The target is a Knr4/Smi1-like domain-containing protein from Bacillota.

Target sequence: MKWLNYKDSSIDIIESVEHRLQITLPEDYKQFVLKYDGGYPNPNHFKVDGKVEIFNNLISLDENEYNNIYEILEDLQDRIGDQLIPFAEDGFGNLLCFDYSADKNIVFWDHEKNHDDFKESTFVCFSFSSLIGNLF

Starting minibinder: GKDVLSPEDEAELLRKRAEWRAAQADIFRQMAEIVEEGHKDTAKFARLARENTRLNRKHWKEIGEILKRAR

This is the structural model for those sequences.
Amino acid sequence: MKWLNYKDSSIDIIESVEHRLQITLPEDYKQFVLKYDGGYPNPNHFKVDGKVEIFNNLISLDENEYNNIYEILEDLQDRIGDQLIPFAEDGFGNLLCFDYSADKNIVFWDHEKNHDDFKESTFVCFSFSSLIGNLF
Amino acid sequence: GKDVLSPEDEAELLRKRAEWRAAQADIFRQMAEIVEEGHKDTAKFARLARENTRLNRKHWKEIGEILKRAR
């Protein structure tokens, strides 16, 4: 597996996200983004409910990067609710998220199925490491 | 609930999706070419990635407006 267009991160950057969002990020994800923040994997396919989807890129945790997690959450406002934390994009406006209502399981959030009055997501897998290890 | 789009709104959603996907296909093609050539033009790759994000945010807003009409 190869990663493109990534940059090194830091414990301080990650802890700033945890502080501002008042959450604890999954440990395997934090260890990974120390090196691969904002990165694009190859291979990059995974399955959601039997359909092939694209893991396009990690969302950057660095507020100085374009389209970082703070900008994404600001743009989403109430459309994603307060239990989903986005960590990756599929390249088509949809998000991979940690579901804090369900043990930080990984879910897929479809932007065309979510708006102010409707919130839904689809289970993907149980952990970040499992997701990354199963890209094909 | 009351989440059925009118025929006019459904047609508009489909047209917006088609336009958005067509623009993305060109971006992804250019990014793929950069990778195939050894990923040497990293500045152009990053610029294309930002453009793709901008297109997605625009689509979020346009789709959100259409879907609100179904309330």

Nothing here was measured experimentally: all structures and binding effects are computational predictions.

## Step 1: A49F and N56E

Applied to the starting binder, A49F and N56E are predicted to be highly detrimental to binding. Both lie in helix 2, where Ala49 grazes target Tyr40, and Asn56 hydrogen-bonds to the backbone of target Gly91 and rests against Phe92 and Gly93. The variant cannot be placed reliably on the target, so crowding by phenylalanine and burial of glutamate's charge remain guesses. Neither substitution is kept.

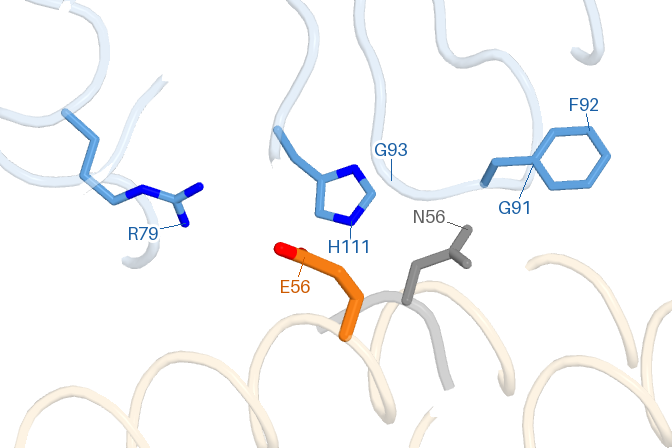
N56E near target Gly91, Phe92 and Gly93, with the old side chain gray, the new one orange and target residues blue. Here and below, any dashes link polar atoms that lie close in one sampled model; the text goes by what most predictions agree on, which may be fewer bonds.

## Step 2: D3K and T53A

Introducing D3K and T53A raises the binder's predicted affinity. Loop residue 3 loses its contact with target Phe118. In helix 2, Thr53 meets only target Asn67, whereas Ala53 also meets Tyr66. The smaller side chain may let the helix settle closer, although the two effects cannot be separated. This variant becomes the parent sequence, on which further substitutions are made.

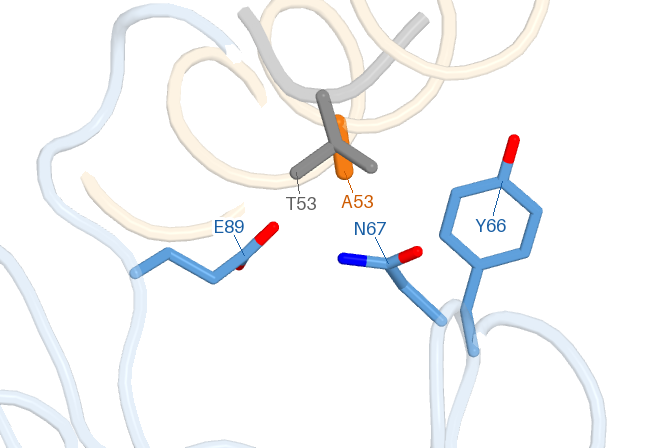
T53A beside target Tyr66 and Asn67.

## Step 3: F45Y and A49E

With F45Y and A49E, the binder's modelled hold loosens sharply. Phe45, in helix 2, lies against target Asn5 and Tyr40, but Tyr45 finds no lasting contact. Glu49 still touches Tyr40, as alanine does. Both substitutions add polarity beside this aromatic ring, where shedding water may be costly. The parent sequence stands.

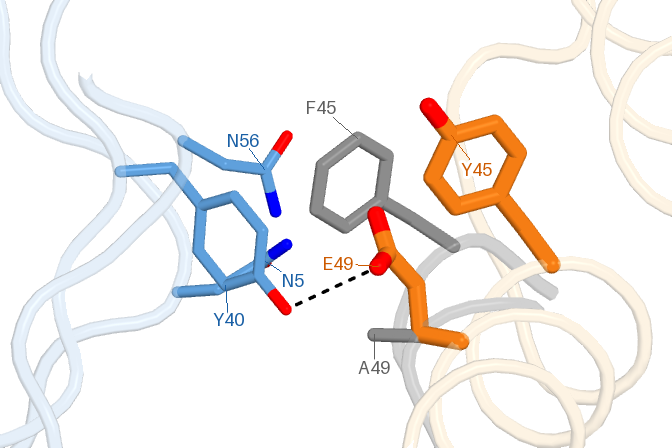
F45Y and A49E near target Asn5, Tyr40 and Asn56.

## Step 4: W60R

Once W60R is made, the binder is expected to grip far more tightly than the parent sequence. Trp60, in helix 2, spreads across target Ile72, Asp75, Leu76, Gly93, Leu95 and His111. Arginine retains Leu76, Gly93 and His111, including a hydrogen bond to the Gly93 backbone, and adds a salt bridge to target Glu89. Its long chain and charged tip apparently satisfy both the nonpolar and acidic parts of this site. W60R is carried forward.

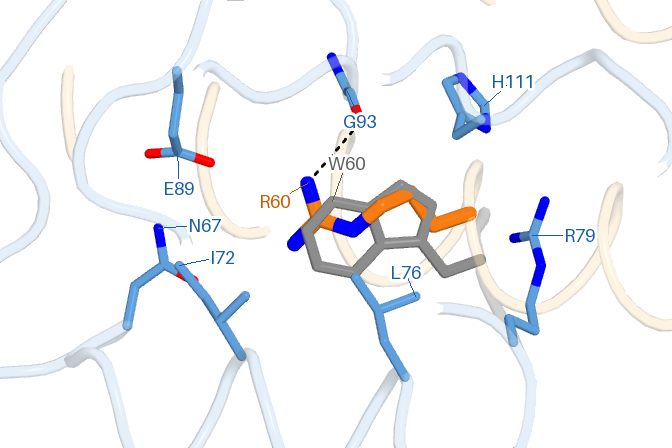
W60R among target Leu76, Glu89, Gly93 and His111.

## Step 5: Q24I and R54W

The predicted verdict on Q24I and R54W is that binding stays about level. In helix 1, Ile24 keeps glutamine's contact with target Phe92 but cannot make its hydrogen bond to the Gly91 backbone. In helix 2, Trp54 leans on target Tyr66 as arginine does. Nonpolar packing may offset the lost bond. Neither substitution is adopted.

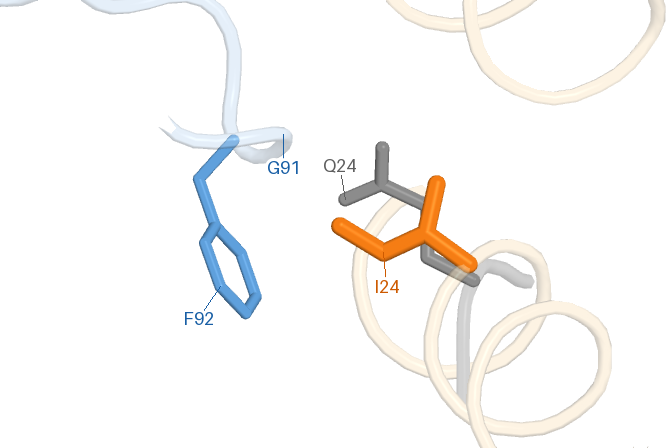
Q24I beside target Gly91 and Phe92.

## Step 6: L67K

If the binder undergoes L67K, the complex is predicted to form much less readily. Leu67, near the end of helix 2, rests against target Glu112 and Lys113. Lysine hydrogen-bonds to the Glu112 backbone but brings its positive charge close to target Arg79. The binder shifts, and distant contacts rearrange, plausibly because of that repulsion. Leu67 stays.

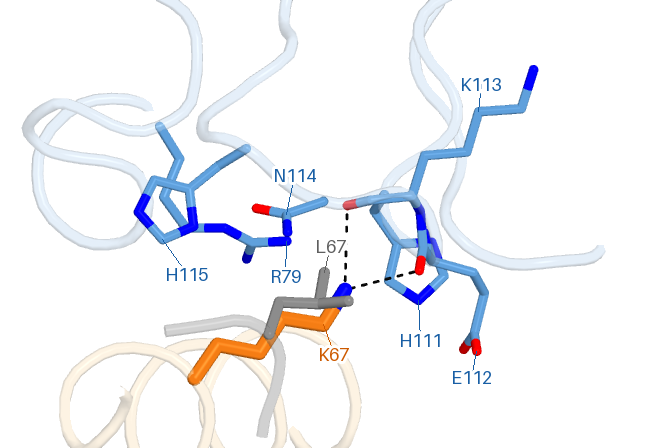
L67K near target Arg79, Glu112 and Lys113.

## Step 7: F45N and R54P

Together, F45N and R54P are predicted to harm binding severely. Asn45 only brushes target Leu4, Asn5 and Tyr40, giving up the ring's packing. Pro54 still meets target Tyr66, but proline lacks the backbone hydrogen that a helix relies on and may distort helix 2. Either could explain the loss, and both are dropped.

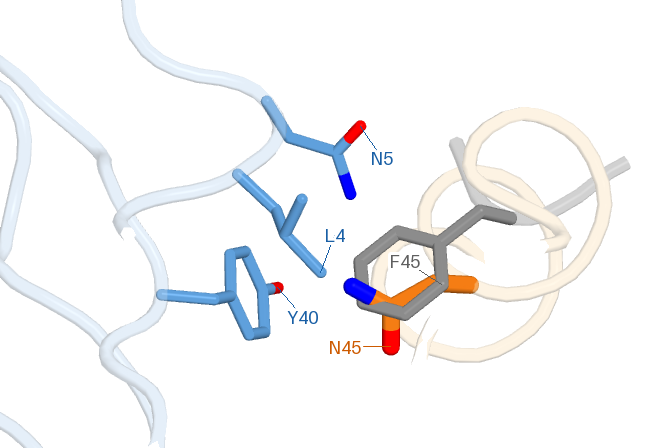
F45N beside target Leu4, Asn5 and Tyr40.

## Step 8: R60H and L67Y

Introducing R60H and L67Y greatly lowers the computed affinity. His60 still touches target Leu76, Gly93 and His111, but this shorter, mostly uncharged side chain loses the Glu89 salt bridge. Tyr67 trades target Glu112 and Lys113 for His115. The missing bridge probably contributes, though tyrosine may too. The parent sequence is unchanged.

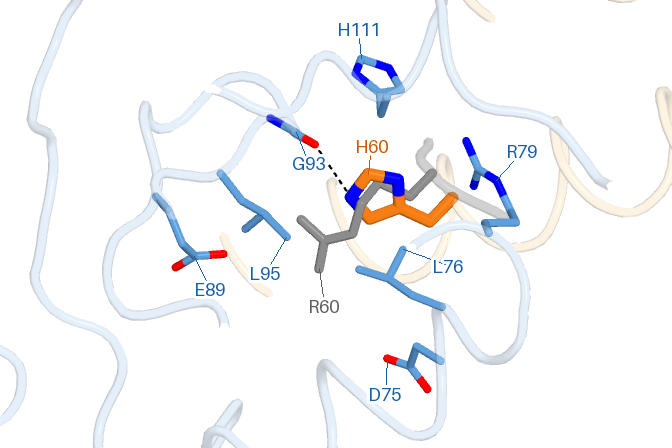
R60H among target Leu76, Glu89, Gly93 and His111.

## Step 9: R50M

With R50M, the predicted hold loosens. Arg50, in helix 2, lies against target Tyr66, while methionine leaves that ring and merely skims target Asn5. Binder Met31 also loses target Tyr40. Arginine's flat, charged tip often suits aromatic rings, which may be its advantage here. Arg50 is retained.

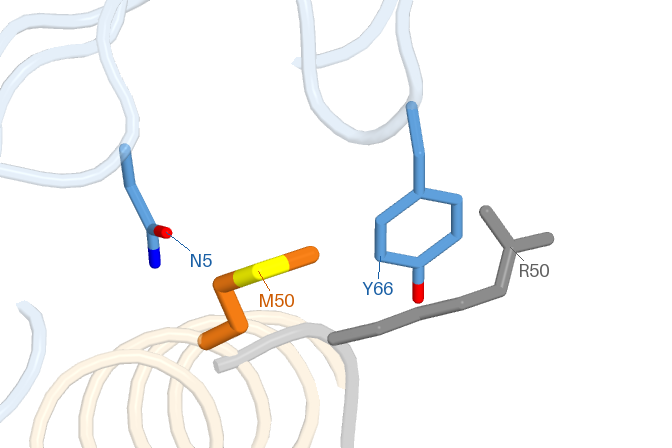
R50M with target Asn5 and Tyr66.

## Step 10: W20L and H39G

Once W20L and H39G are made, the binder is expected to grip more tightly. In helix 1, Trp20 has no stable partner in the parent sequence, and Leu20 lightly touches target Phe92. In the loop between the helices, Gly39 gives up most of histidine's contact with target Leu4. These local changes do not explain the gain, though elsewhere binder Lys2 forms a salt bridge with target Glu120, and binder His59 a hydrogen bond with target Glu112. Both substitutions join the parent sequence.

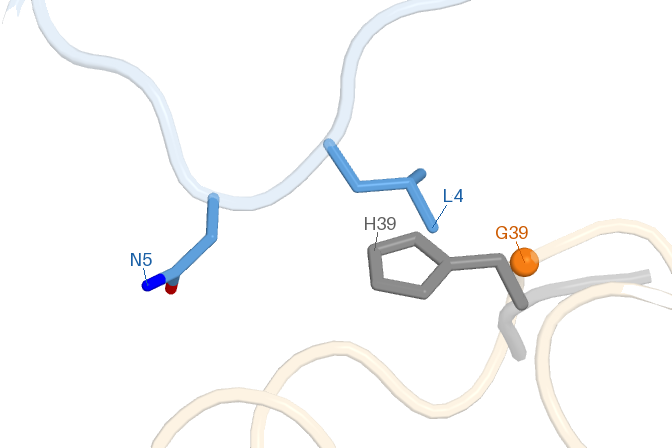
H39G near target Leu4 and Asn5.

## Step 11: A49M and I63W

For A49M and I63W, the computed verdict is little change in binding. Met49 keeps target Tyr40 and reaches Asn57. Further along helix 2, Trp63 preserves contacts with target His111 and Glu112 and adds a hydrogen bond to the latter's backbone. The larger side chains seem to fit without a net benefit, and neither is kept.

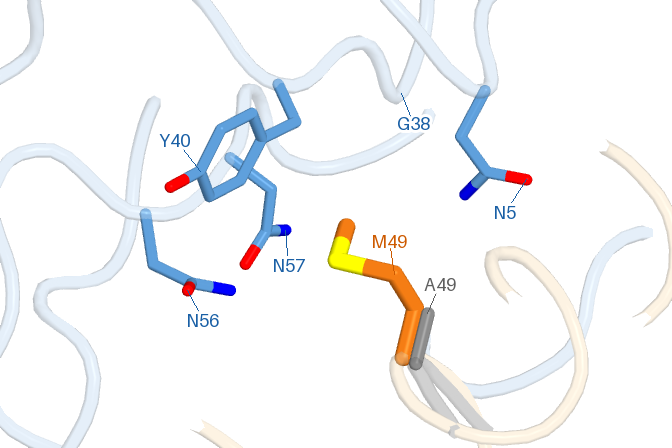
A49M near target Tyr40 and Asn57.

## Step 12: R60W

If R60W restores tryptophan, the complex is predicted to form less readily. Trp60 regains target Ile72 and Asp75 but forfeits the Glu89 salt bridge, and binder Ile63 loses target His111 and Glu112. As in step 4, charge pairing appears more valuable here than broader packing. Arg60 remains.

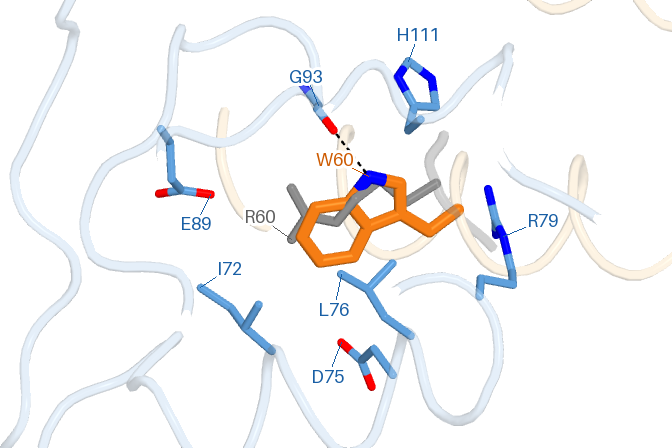
R60W among target Ile72, Asp75, Glu89 and His111.

## Step 13: V35F

Applied alone, V35F is predicted to be roughly neutral for binding. Val35, late in helix 1, touches only target Asn42, whereas phenylalanine also covers target Lys2, Leu4, Tyr40 and Pro41. Meanwhile, binder Asn52 loses its hydrogen bond to the target's Gly91 backbone, perhaps cancelling the benefit. The parent sequence keeps valine.

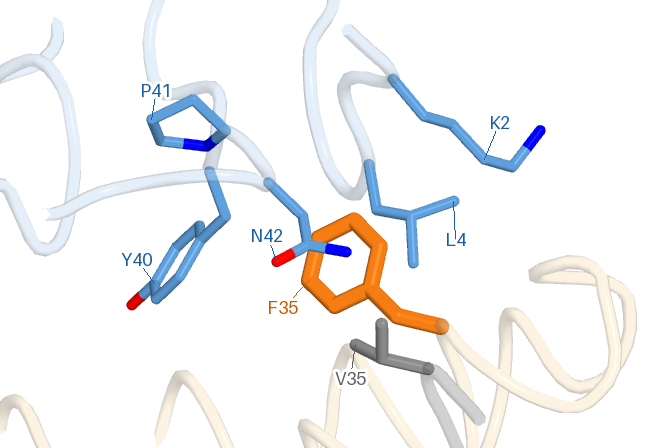
V35F against target Lys2, Leu4, Tyr40, Pro41 and Asn42.

## Step 14: V35F and N56V

Introducing V35F with N56V raises the predicted affinity. Phe35 covers the same patch as in step 13. Val56 surrenders asparagine's hydrogen bonds to the backbone of target Gly91 and Gly93 and only grazes that loop, while binder Leu20 settles onto target Phe92. Since V35F alone is neutral, N56V makes the difference, at least alongside Phe35. The contacts offer no clear reason, but valine may be cheaper to remove from water. Both substitutions are carried forward.

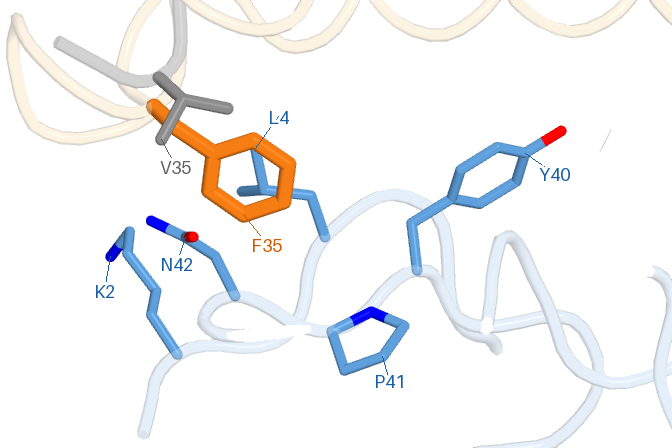
V35F in the double variant, with target Lys2, Leu4, Tyr40, Pro41 and Asn42.

## Step 15: A25E and A43E

With A25E and A43E, the modelled hold is essentially unchanged. Neither position 25 in helix 1 nor position 43 in helix 2 has a lasting target contact before or after, so the new charges probably face water. They are not adopted.

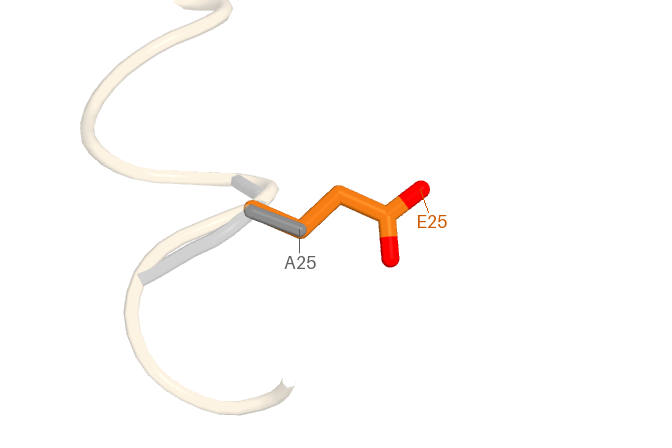
A25E, with no target residue close enough to draw.

## Step 16: G39E and F45V

Once G39E and F45V are made, the binder is expected to grip more loosely. Glu39 loses glycine's faint contacts with target Lys2 and Leu4. Val45 retains target Asn5 but no longer reaches Leu4 or Tyr40. Loss of the ring is a likely cause, though it is not tested alone. The parent sequence stands.

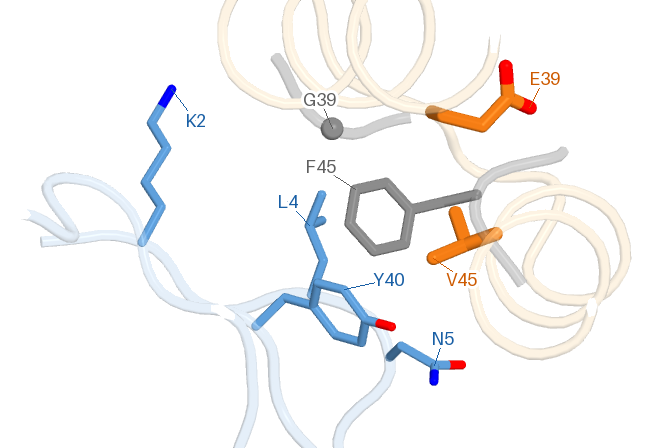
G39E and F45V near target Lys2, Leu4, Asn5 and Tyr40.

## The final design and what the target wants

The best design carries D3K, W20L, V35F, H39G, T53A, N56V and W60R, and is predicted to bind far better than the start, with a confidently modelled interface.

Final sequence: GKKVLSPEDEAELLRKRAELRAAQADIFRQMAEIFEEGGKDTAKFARLARENARLVRKHRKEIGEILKRAR

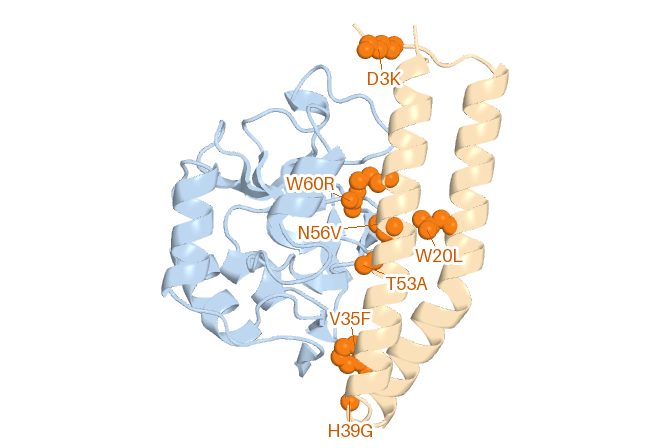
The final complex, with the target pale blue, the binder pale orange and side chains that differ from the start as orange spheres.

The predictions most clearly favor arginine at binder position 60, long enough to lie along target Leu76 and His111 while pairing with Glu89. Also on helix 2, they favor Arg50 against target Tyr66 and nonpolar Leu67 against target Glu112. Phe45 appears to suit the target's Leu4, Asn5 and Tyr40 patch: every variant replacing it fares worse, although each carries a second substitution. Binder Arg57, never varied, forms salt bridges with target Glu71 and Asp75.

On helix 1, Leu20, Arg21, Gln24 and Phe28 gather around target Phe92, while Met31 and Phe35 meet target Tyr40. Compact nonpolar residues at binder positions 53 and 56 are favored in the combinations tried.

The predictions argue against a positive charge at binder position 67, near target Arg79. Paired substitutions also cast doubt on polar groups at 45, phenylalanine or glutamate at 49, proline at 54 and glutamate at 56. Extra contact through bulk alone, at 35 or at 49 and 63 together, brings no predicted gain.